# Mutating a nanobody against fungal cytochrome c oxidase subunit 6

The starting design was a 125-residue nanobody that laid all three CDR loops across a largely helical face of its target, fungal mitochondrial cytochrome c oxidase subunit 6.

Target sequence: MSHSQDRNNFESFNEKYEKFFKNVEDLFELQRGLNNAFAYDFVPMPSVIEEALRAARRVNDFPTAVRIFEGIKHKVKNKKQYQQYLDELKSLREELGISLKEELM

Starting nanobody: QVQLQESGGGLVQAGGSLRLSCAASGRTSYIQTMGWFRQAPGKEREFVAAISRSGVYIKYVDSVKGRFTISRDNSKNTVYLEMNSLKPEDTAVYYCGAILAIVDDYDDEEKYDYWGQGTQVTVSS

Backbone model:
């Protein structure tokens, strides 16, 4: 019971942004959506991040894809959680040819 | 919302095997981690095993390591617990749980957002 409202808000947040990123075709709208999503006290689920990354590929903006991962890195509680995101998204990163900031040396 | 339904419980002799299933329905694309807990009569619910959506992160309680295997079929939205070399101490109601977000502590029952109704496992000597 203690998490019922937060659970519902988290589910609605992820549903909203999954749909948004699935349908966005403009770089400015993508960047605005990312700013809005990351302003929440939630970290988007890997499934929502997948759609954001596909949107970044669709608009052909590689820097936005890199910035999505930097956003996750800053929002999670620790490095272990960030690594979990990286592992859950590994197949998609390889499919899309996305490099992390730390890999761009 | 997510609904979880366990199945596969029953009566088995010590040393036997049993396979539990937990089917998720509803908004299953938002489930990051699924796990199993158990509760024997008069005891607190205790962690058994958990698995992440990719299967990369798996955790077991020490007392079941080497005997139990957790696995997940995302195409069926189902998690499994294969229980081998069963002991009377494994007798409990087994509950399936789901976590929506990335968390540190898969073994913390307070992190689980949804629970099934439970399935009874009885191991006779």
């Amino acid at each position: 019971m203690s998490h019922s409202q937060d659970r519902n808000n988290f589910e609605s947040f992820n549903e909203k942004y999954e749909k948004f990123f699935k349908n966005v075709e403009d770089l400015f709208e993508l960047q605005r959506g990312l700013n809005n999503a990351f302003a929440y006290d939630f970290v988007p689920m890997p499934s929502v991040i997948e759609e954001a990354l596909r949107a970044a590929r669709r608009v052909n903006d590689f820097p936005t894809a890199v910035r999505i991962f930097e956003g996750i890195k800053h929002k999670v509680k620790n490095k272990k959680q960030y690594q979990q995101y990286l592992d859950e998204l590994k197949s998609l990163r390889e499919e899309l040819g996305i490099s992390l900031k730390e890999e761009l040396m | 919302q997510v609904q979880l339904q366990e199945s596969g419980g029953g009566l088995v002799q010590a040393g036997g095997s049993l396979r539990l299933s937990c089917a998720a329905s509803g908004r299953t694309s938002y489930i990051q981690t699924m796990g199993w807990f158990r509760q024997a009569p008069g005891k607190e619910r205790e962690f058994v095993a958990a698995i992440s959506r990719s299967g990369v992160y798996i955790k077991y309680v020490d007392s079941v390591k080497g005997r139990f295997t957790i696995s997940r079929d995302n195409s069926k939205n189902t998690v499994y617990l294969e229980m081998n070399s069963l002991k009377p101490e494994d007798t409990a109601v087994y509950y399936c749980g789901a976590i929506l977000a990335i968390v540190d502590d898969y073994d913390d029952e307070e992190k689980y957002d949804y629970w099934g109704q439970g399935t009874q496992v009885t191991v006779s000597s």

Numbering is sequential along each chain and follows no antibody scheme. In CDR1, Arg27 paired with target Glu15. Gln32, together with Ser52 and Ser54 of CDR2, hydrogen-bonded to target Glu88. CDR3 stretched between the target's N-terminal helix, around Arg7 and Phe10, and the helix carrying Gln81 and Gln84.

All structures and effects on binding described here came from computational prediction, and none was measured in a laboratory.

## Round 1: Ile102Ser

Ile102 in CDR3, which nestled among target Pro46, Gln81, Gln84 and Tyr85, was changed to serine. The mutation was predicted to impair binding severely, and the starting design remained the running best. The nanobody could no longer be placed reliably, probably because a small hydroxyl side chain cannot replace isoleucine's hydrocarbon against the proline and tyrosine rings.

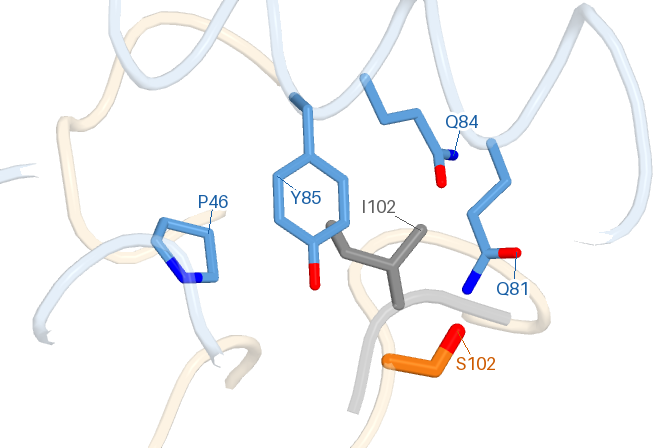
Ile102Ser, with the old side chain in gray, the new one in orange, and target Pro46, Gln81, Gln84 and Tyr85 in blue. In every panel, a dashed line is a polar contact in that particular model; a bond that most other predictions lack is treated as absent in the text.

## Round 2: Arg53Leu, Ser54Lys and Tyr114Arg

In CDR2, Arg53 had grazed target Glu88 and Ser54 had hydrogen-bonded to it, while Tyr114 in CDR3 lay against target Arg7 and bonded to Glu11. With leucine, lysine and arginine in their places, the design came out far behind in the prediction. No dependable binding mode emerged, so the damage could not be traced to one mutation.

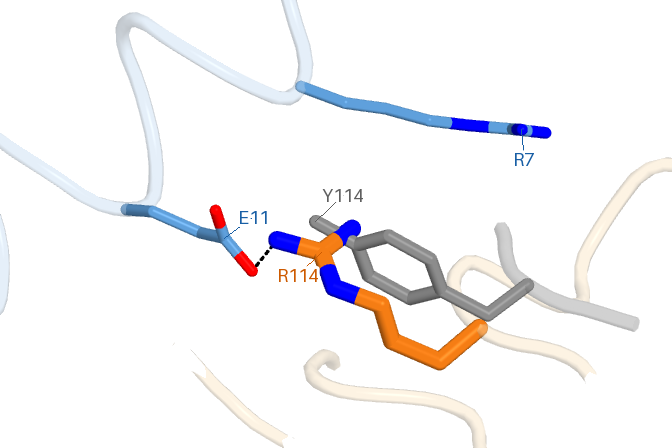
Tyr114Arg beside target Arg7 and Glu11.

## Round 3: Ala101Arg

Ala101 in CDR3 rested against target Phe10. Arginine here was predicted to improve binding, and this design became the running best. The new residue kept the phenylalanine contact and added a salt bridge to target Asp6. Arginine probably suited the site because its aliphatic stem could lie along the ring while its charged tip reached the carboxylate.

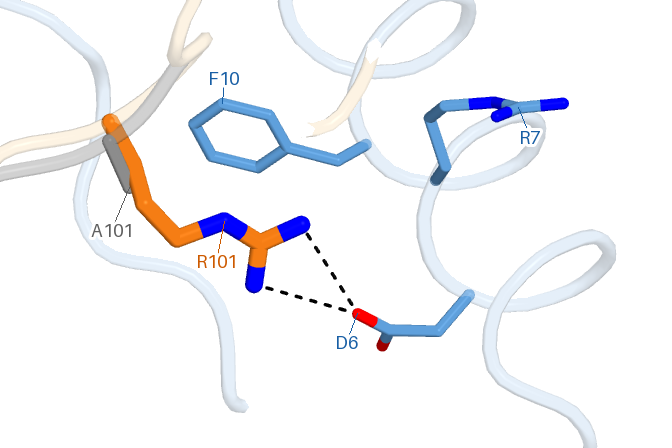
Ala101Arg with target Asp6, Arg7 and Phe10.

## Round 4: Tyr106Asp

Aspartate replaced Tyr106, a CDR3 residue hydrogen-bonded to target Gln84. Predicted binding was essentially unchanged, and the mutation was not kept. The aspartate made no lasting contact with the target, suggesting that the tyrosine's hydrogen bond had contributed little.

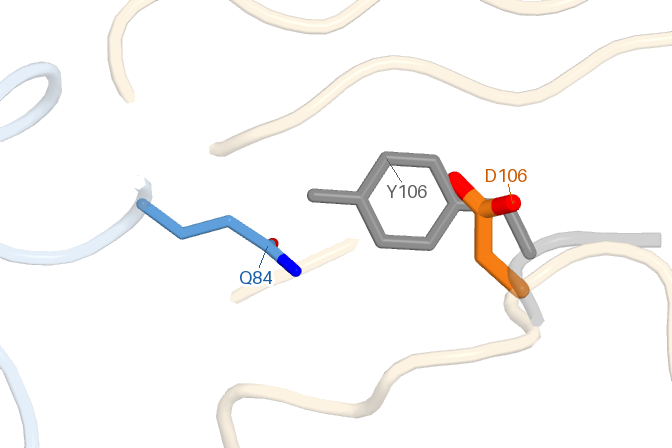
Tyr106Asp near target Gln84.

## Round 5: Tyr57Ala, Asp104Glu and Tyr114Arg

Tyr57 in CDR2 had covered target Gln84 and Asp87, hydrogen-bonding to the latter. In CDR3, Asp104 had bonded to target Gln81, and Tyr114 to target Arg7 and Glu11. The triple mutant came out behind the running best in the prediction.

Ala57 lost steady contact, Glu104 bonded to target Asn78, and Arg114 formed a salt bridge with target Glu11. Removing two aromatic rings may have cost more than the new polar contacts returned, although no mutation was tested alone.

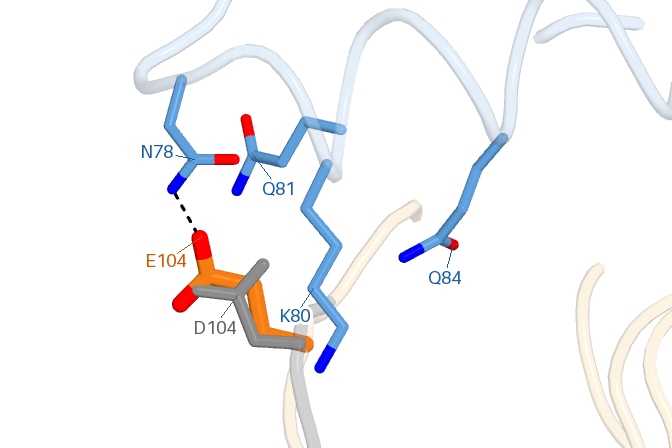
Asp104Glu among target Asn78, Lys80, Gln81 and Gln84.

## Round 6: Val56Ala

Val56 in CDR2, by now only brushing target Asp87, was trimmed to alanine. The prediction put the two designs about level, so valine stayed. Alanine settled against that aspartate, while the backbone hydrogen bond between binder Ser29 and target Ser47 disappeared. Valine's extra methyl groups appeared dispensable.

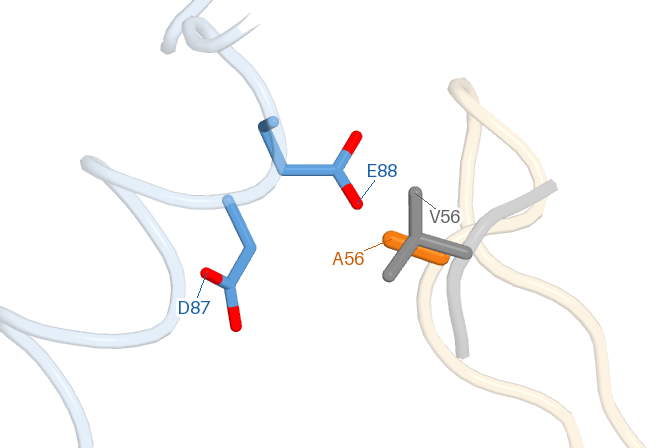
Val56Ala next to target Asp87 and Glu88.

## Round 7: Tyr114Glu

Tyr114 lay against target Arg7 and Glu11 and hydrogen-bonded to both. Exchanging it for glutamate was predicted to impair binding, and tyrosine was retained. The glutamate made a salt bridge with the arginine but also sat close to the negative charge of target Glu11. A neutral, polar ring probably serves these oppositely charged neighbours better than a charge that attracts one and repels the other.

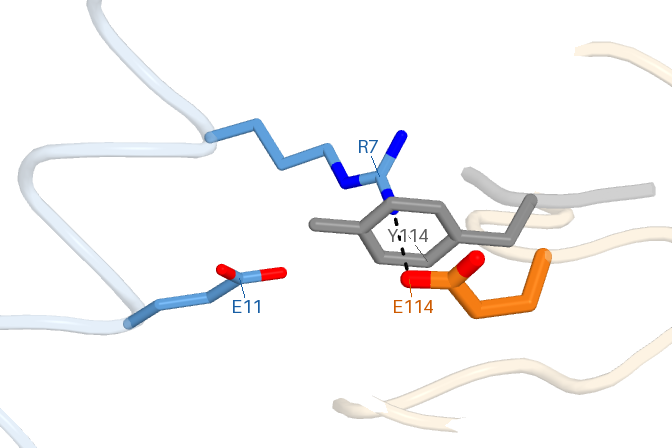
Tyr114Glu with target Arg7 and Glu11.

## Round 8: Tyr30His and Val56Ala

Tyr30 in CDR1 had touched target Asn14, Glu15 and Met45 and hydrogen-bonded to Glu18, while Val56 skimmed target Asp87. With histidine and alanine substituted, the design came out ahead in the prediction, and both mutations were carried forward.

His30 lay against the same target residues without the hydrogen bond, and Ala56 again met target Asp87. Since Val56Ala alone had been neutral, the gain probably came from histidine or from the pairing. The smaller ring may have fitted more comfortably, but the contacts did not reveal a clear cause.

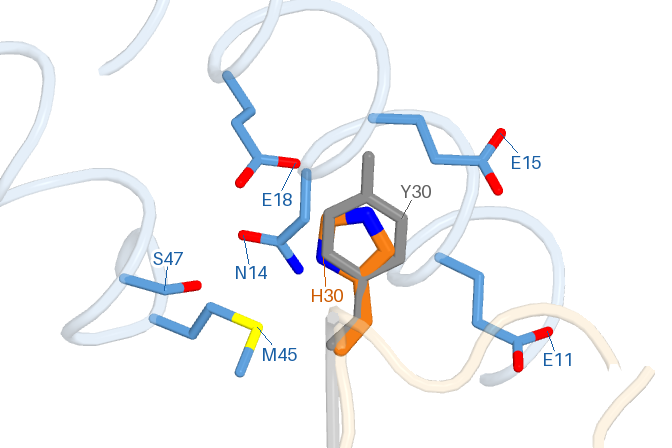
Tyr30His with target residues including Asn14, Glu15, Glu18 and Met45.

## Round 9: Ser54His

Ser54 held target Glu88 through both backbone and side-chain hydrogen bonds. A histidine here came out behind in the prediction and was dropped. It still touched the glutamate and kept the backbone bond, but the side-chain bond was gone. Serine's short hydroxyl seemed better placed for this carboxylate.

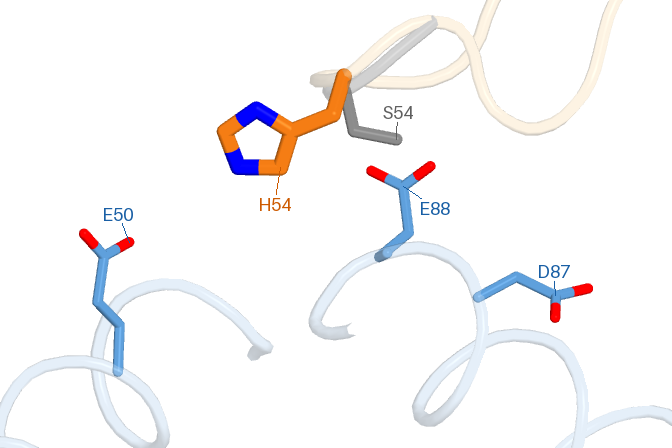
Ser54His near target Glu50, Asp87 and Glu88.

## Round 10: Ile31Val, Tyr106Phe and Lys111Ala

Ile31 in CDR1 had made glancing contact with target Met45. In CDR3, Tyr106 had bonded to target Gln84, and Lys111 had no consistent target partner. Together the three mutations were predicted to improve binding, giving a new running best.

Phe106 lay against target Gln84, Val31 remained marginal, and Ala111 stayed off the interface. Elsewhere, binder Gln1 and Arg27 gained hydrogen bonds to target Glu11 and Ser12, respectively. The tyrosine hydroxyl again looked unnecessary, but the gain could not be assigned to any one change.

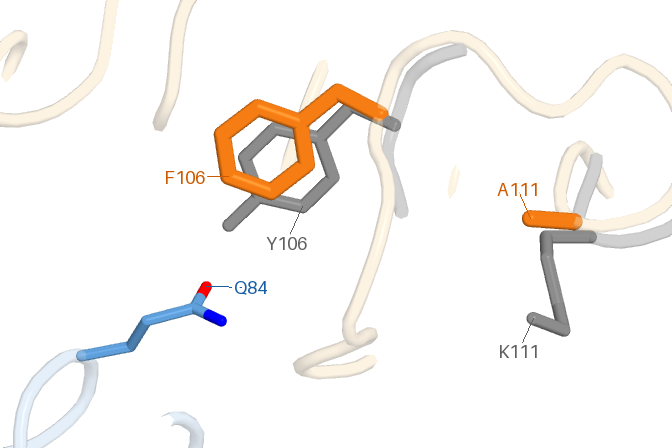
Tyr106Phe and Lys111Ala, shown with target Gln84.

## Round 11: Arg27Gln, Ile102Gln and Asp105Asn

Arg27 had engaged target Ser12 and Glu15, Ile102 had filled the site by target Pro46 and Tyr85, and Asp105 in CDR3 had paired with target Lys80. The combined mutations were predicted to impair binding greatly and were discarded. The complex had no trustworthy arrangement. A polar residue at 102 was a plausible cause, given round 1, though neutralizing the salt-bridging side chains could also have mattered.

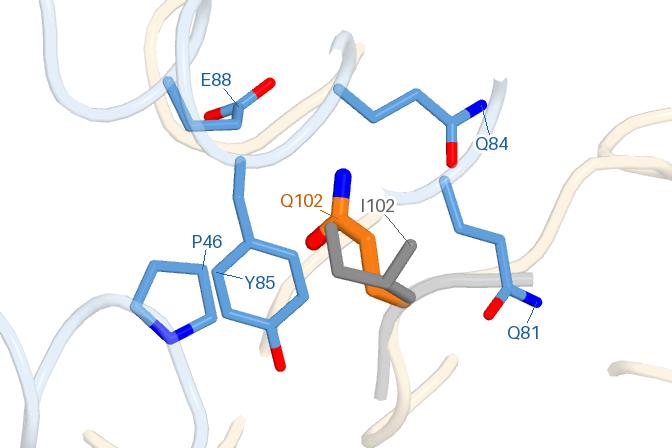
Ile102Gln among target Pro46, Gln81, Gln84, Tyr85 and Glu88.

## Round 12: Val103Gly and Asp113Asn

Both CDR3 residues made backbone hydrogen bonds, Val103 with target Gln84 and Asp113 with target Arg7. In the prediction, the double mutant fell far behind the running best. Those bonds survived, so the direct contacts did not explain the drop. Binder Ile102 did lose touch with target Gln81, and glycine may have loosened the loop, or asparagine may have lessened the attraction to the arginine.

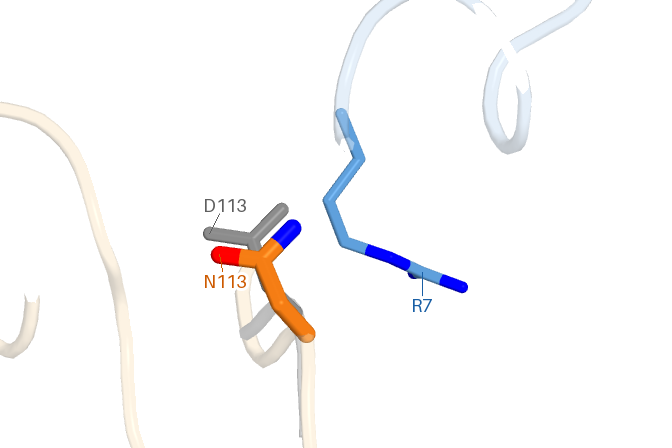
Asp113Asn beside target Arg7.

## Round 13: Ser52Tyr, Leu100Asn and Tyr114Arg

Ser52 had bonded to target Glu88, Leu100 in CDR3 had leaned on target Arg7, Phe10 and Glu11, and Tyr114 had spanned that same arginine and glutamate. This set was predicted to impair binding heavily and was not adopted.

Tyr52 lay against target Gln84 instead, Asn100 only grazed target Phe10 and Met45, and Arg114 paired with target Glu11. Binder Gln32 also lost its bond to target Glu88. The design probably suffered from disturbing a polar network and a hydrophobic contact at once.

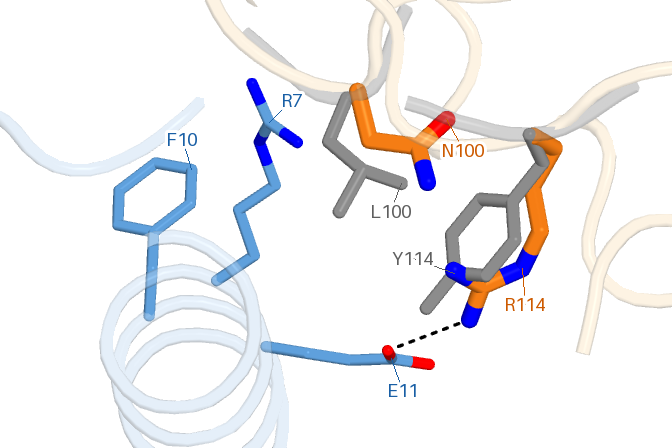
Leu100Asn and Tyr114Arg with target Arg7, Phe10 and Glu11.

## Round 14: Asp104Thr

Asp104 hydrogen-bonded to target Asn78 and Gln81 and made a backbone bond with Lys80. Threonine alone put the design far behind in the prediction, so aspartate stayed. Thr104 merely touched target Lys80, and neighbouring binder Asp105 lost its salt bridge to that lysine. The carboxylate likely anchored the loop at the start of this target helix in a way that a neutral, branched side chain could not.

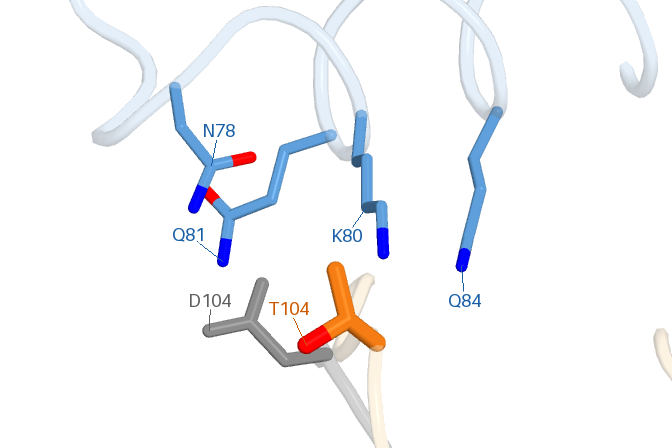
Asp104Thr with target Asn78, Lys80, Gln81 and Gln84.

## Round 15: Ser52Gln and Arg53Ser

Ser52 and Arg53 had both bonded to target Glu88, and the arginine by now also touched target Ser47 and paired with Glu50. Replacing them was predicted to impair binding sharply, and the running best stood.

Gln52 made only faint contacts. Ser53 bonded to target Glu88, but the salt bridge was gone, and binder Gln32 and Ser54 lost hydrogen bonds to that glutamate. The longer residue at 52 may have crowded the network, compounding the loss of charge.

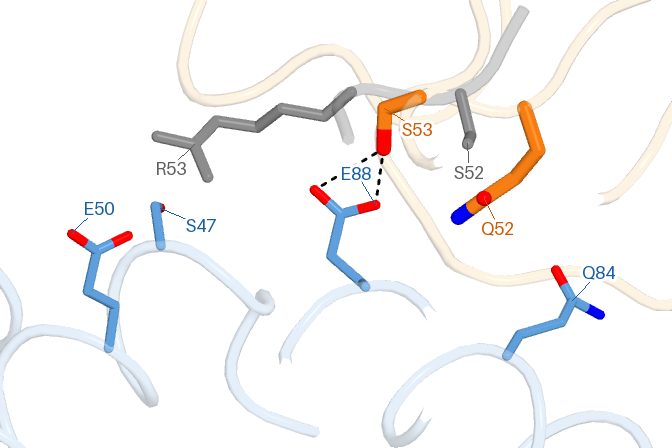
Arg53Ser and Ser52Gln near target Ser47, Glu50, Gln84 and Glu88.

## Round 16: Ser52Asp, Ser54Asn and Asp104Asn

The two serines had gripped target Glu88, while Asp104 had held target Asn78, Lys80 and Gln81. The variant came out far behind in the prediction and was set aside.

Asp52 had no stable contact, and Asn54 scarcely reached target Asp87 and Glu88. Asn104 kept the bonds to target Asn78 and Gln81, though not the one to Lys80. This pointed tentatively to CDR2, where an acid had been introduced near an acidic surface.

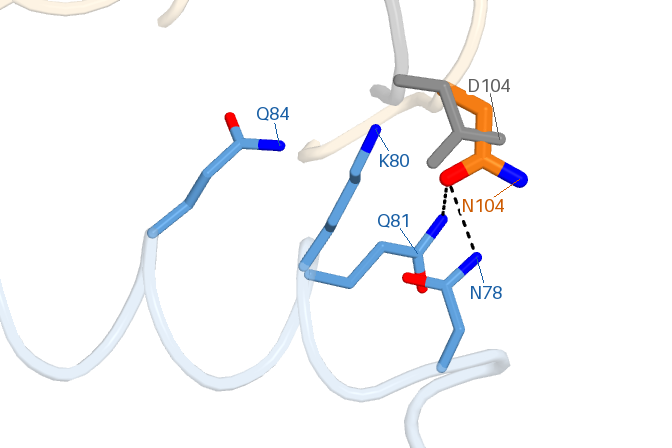
Asp104Asn alongside target Asn78, Lys80, Gln81 and Gln84.

## Round 17: Ser52Glu and Tyr114Trp

Ser52 had hydrogen-bonded to target Glu88, and Tyr114 to target Arg7 and Glu11. Glutamate and tryptophan together were predicted to impair binding severely, and neither was kept. Glu52 sat close to target Glu88, presumably repelling it. Trp114 still lay against target Arg7 but lacked tyrosine's hydrogen bonds, so either mutation could have contributed.

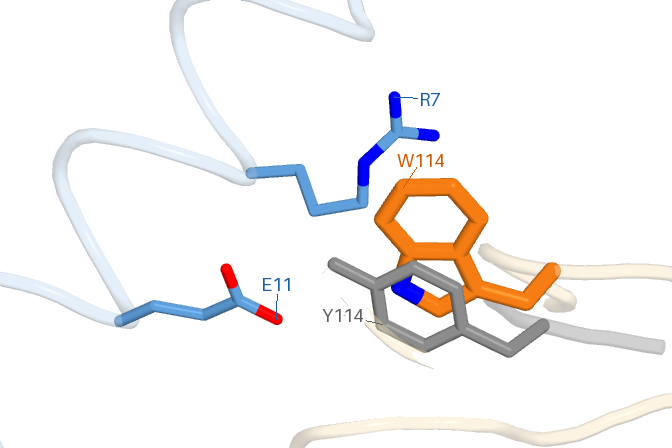
Tyr114Trp next to target Arg7 and Glu11.

## The final design

The best design overall came from round 10 and carried Tyr30His, Ile31Val, Val56Ala, Ala101Arg, Tyr106Phe and Lys111Ala. It came out far ahead of the starting nanobody in the prediction, with a confidently modelled interface.

Final sequence: QVQLQESGGGLVQAGGSLRLSCAASGRTSHVQTMGWFRQAPGKEREFVAAISRSGAYIKYVDSVKGRFTISRDNSKNTVYLEMNSLKPEDTAVYYCGAILRIVDDFDDEEAYDYWGQGTQVTVSS

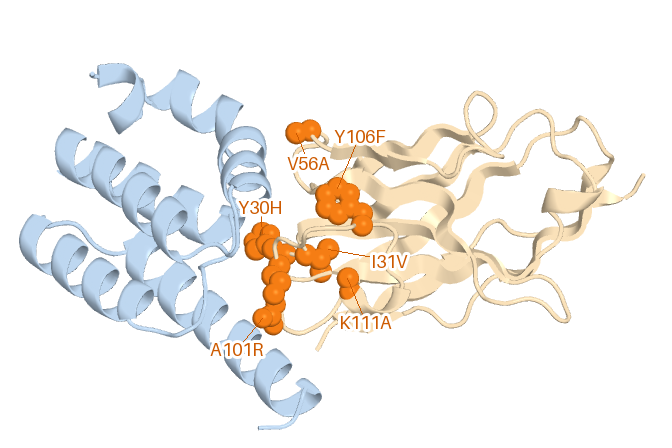
The whole final complex, with the target in pale blue, the binder in pale orange and the mutated side chains as orange spheres.

## What this target wants from a binder

The predictions favored a CDR3 combining hydrophobic contact with well-placed polar groups. Binder Ile102 filled the site by target Pro46 and Tyr85, and Asp104 secured the loop at target Asn78, Lys80 and Gln81. Single mutations at either position were very costly. Along the target's N-terminal helix, the favored binder residues were Leu100 for nonpolar contact, Arg101 for reaching target Asp6, and Tyr114 for bridging target Arg7 and Glu11.

Around target Glu88, the predictions favored small, neutral hydrogen-bond donors at binder positions 52 and 54, supported by Gln32, with Arg53 paired to target Glu50. The evidence for positions 52, 53 and 100 came only from combined mutations, as did the case for keeping binder Tyr57, Val103 and Asp113. Binder positions 56 and 106 were more forgiving, and position 30 accepted a smaller ring.

By these predictions, the changes to avoid are polar replacements for Ile102, threonine at 104, bulky or acidic side chains facing target Glu88, and a charge at 114. A new salt bridge was no guarantee of better predicted binding: the clearest gain from one, with Ala101Arg, came while that position's existing contact was preserved.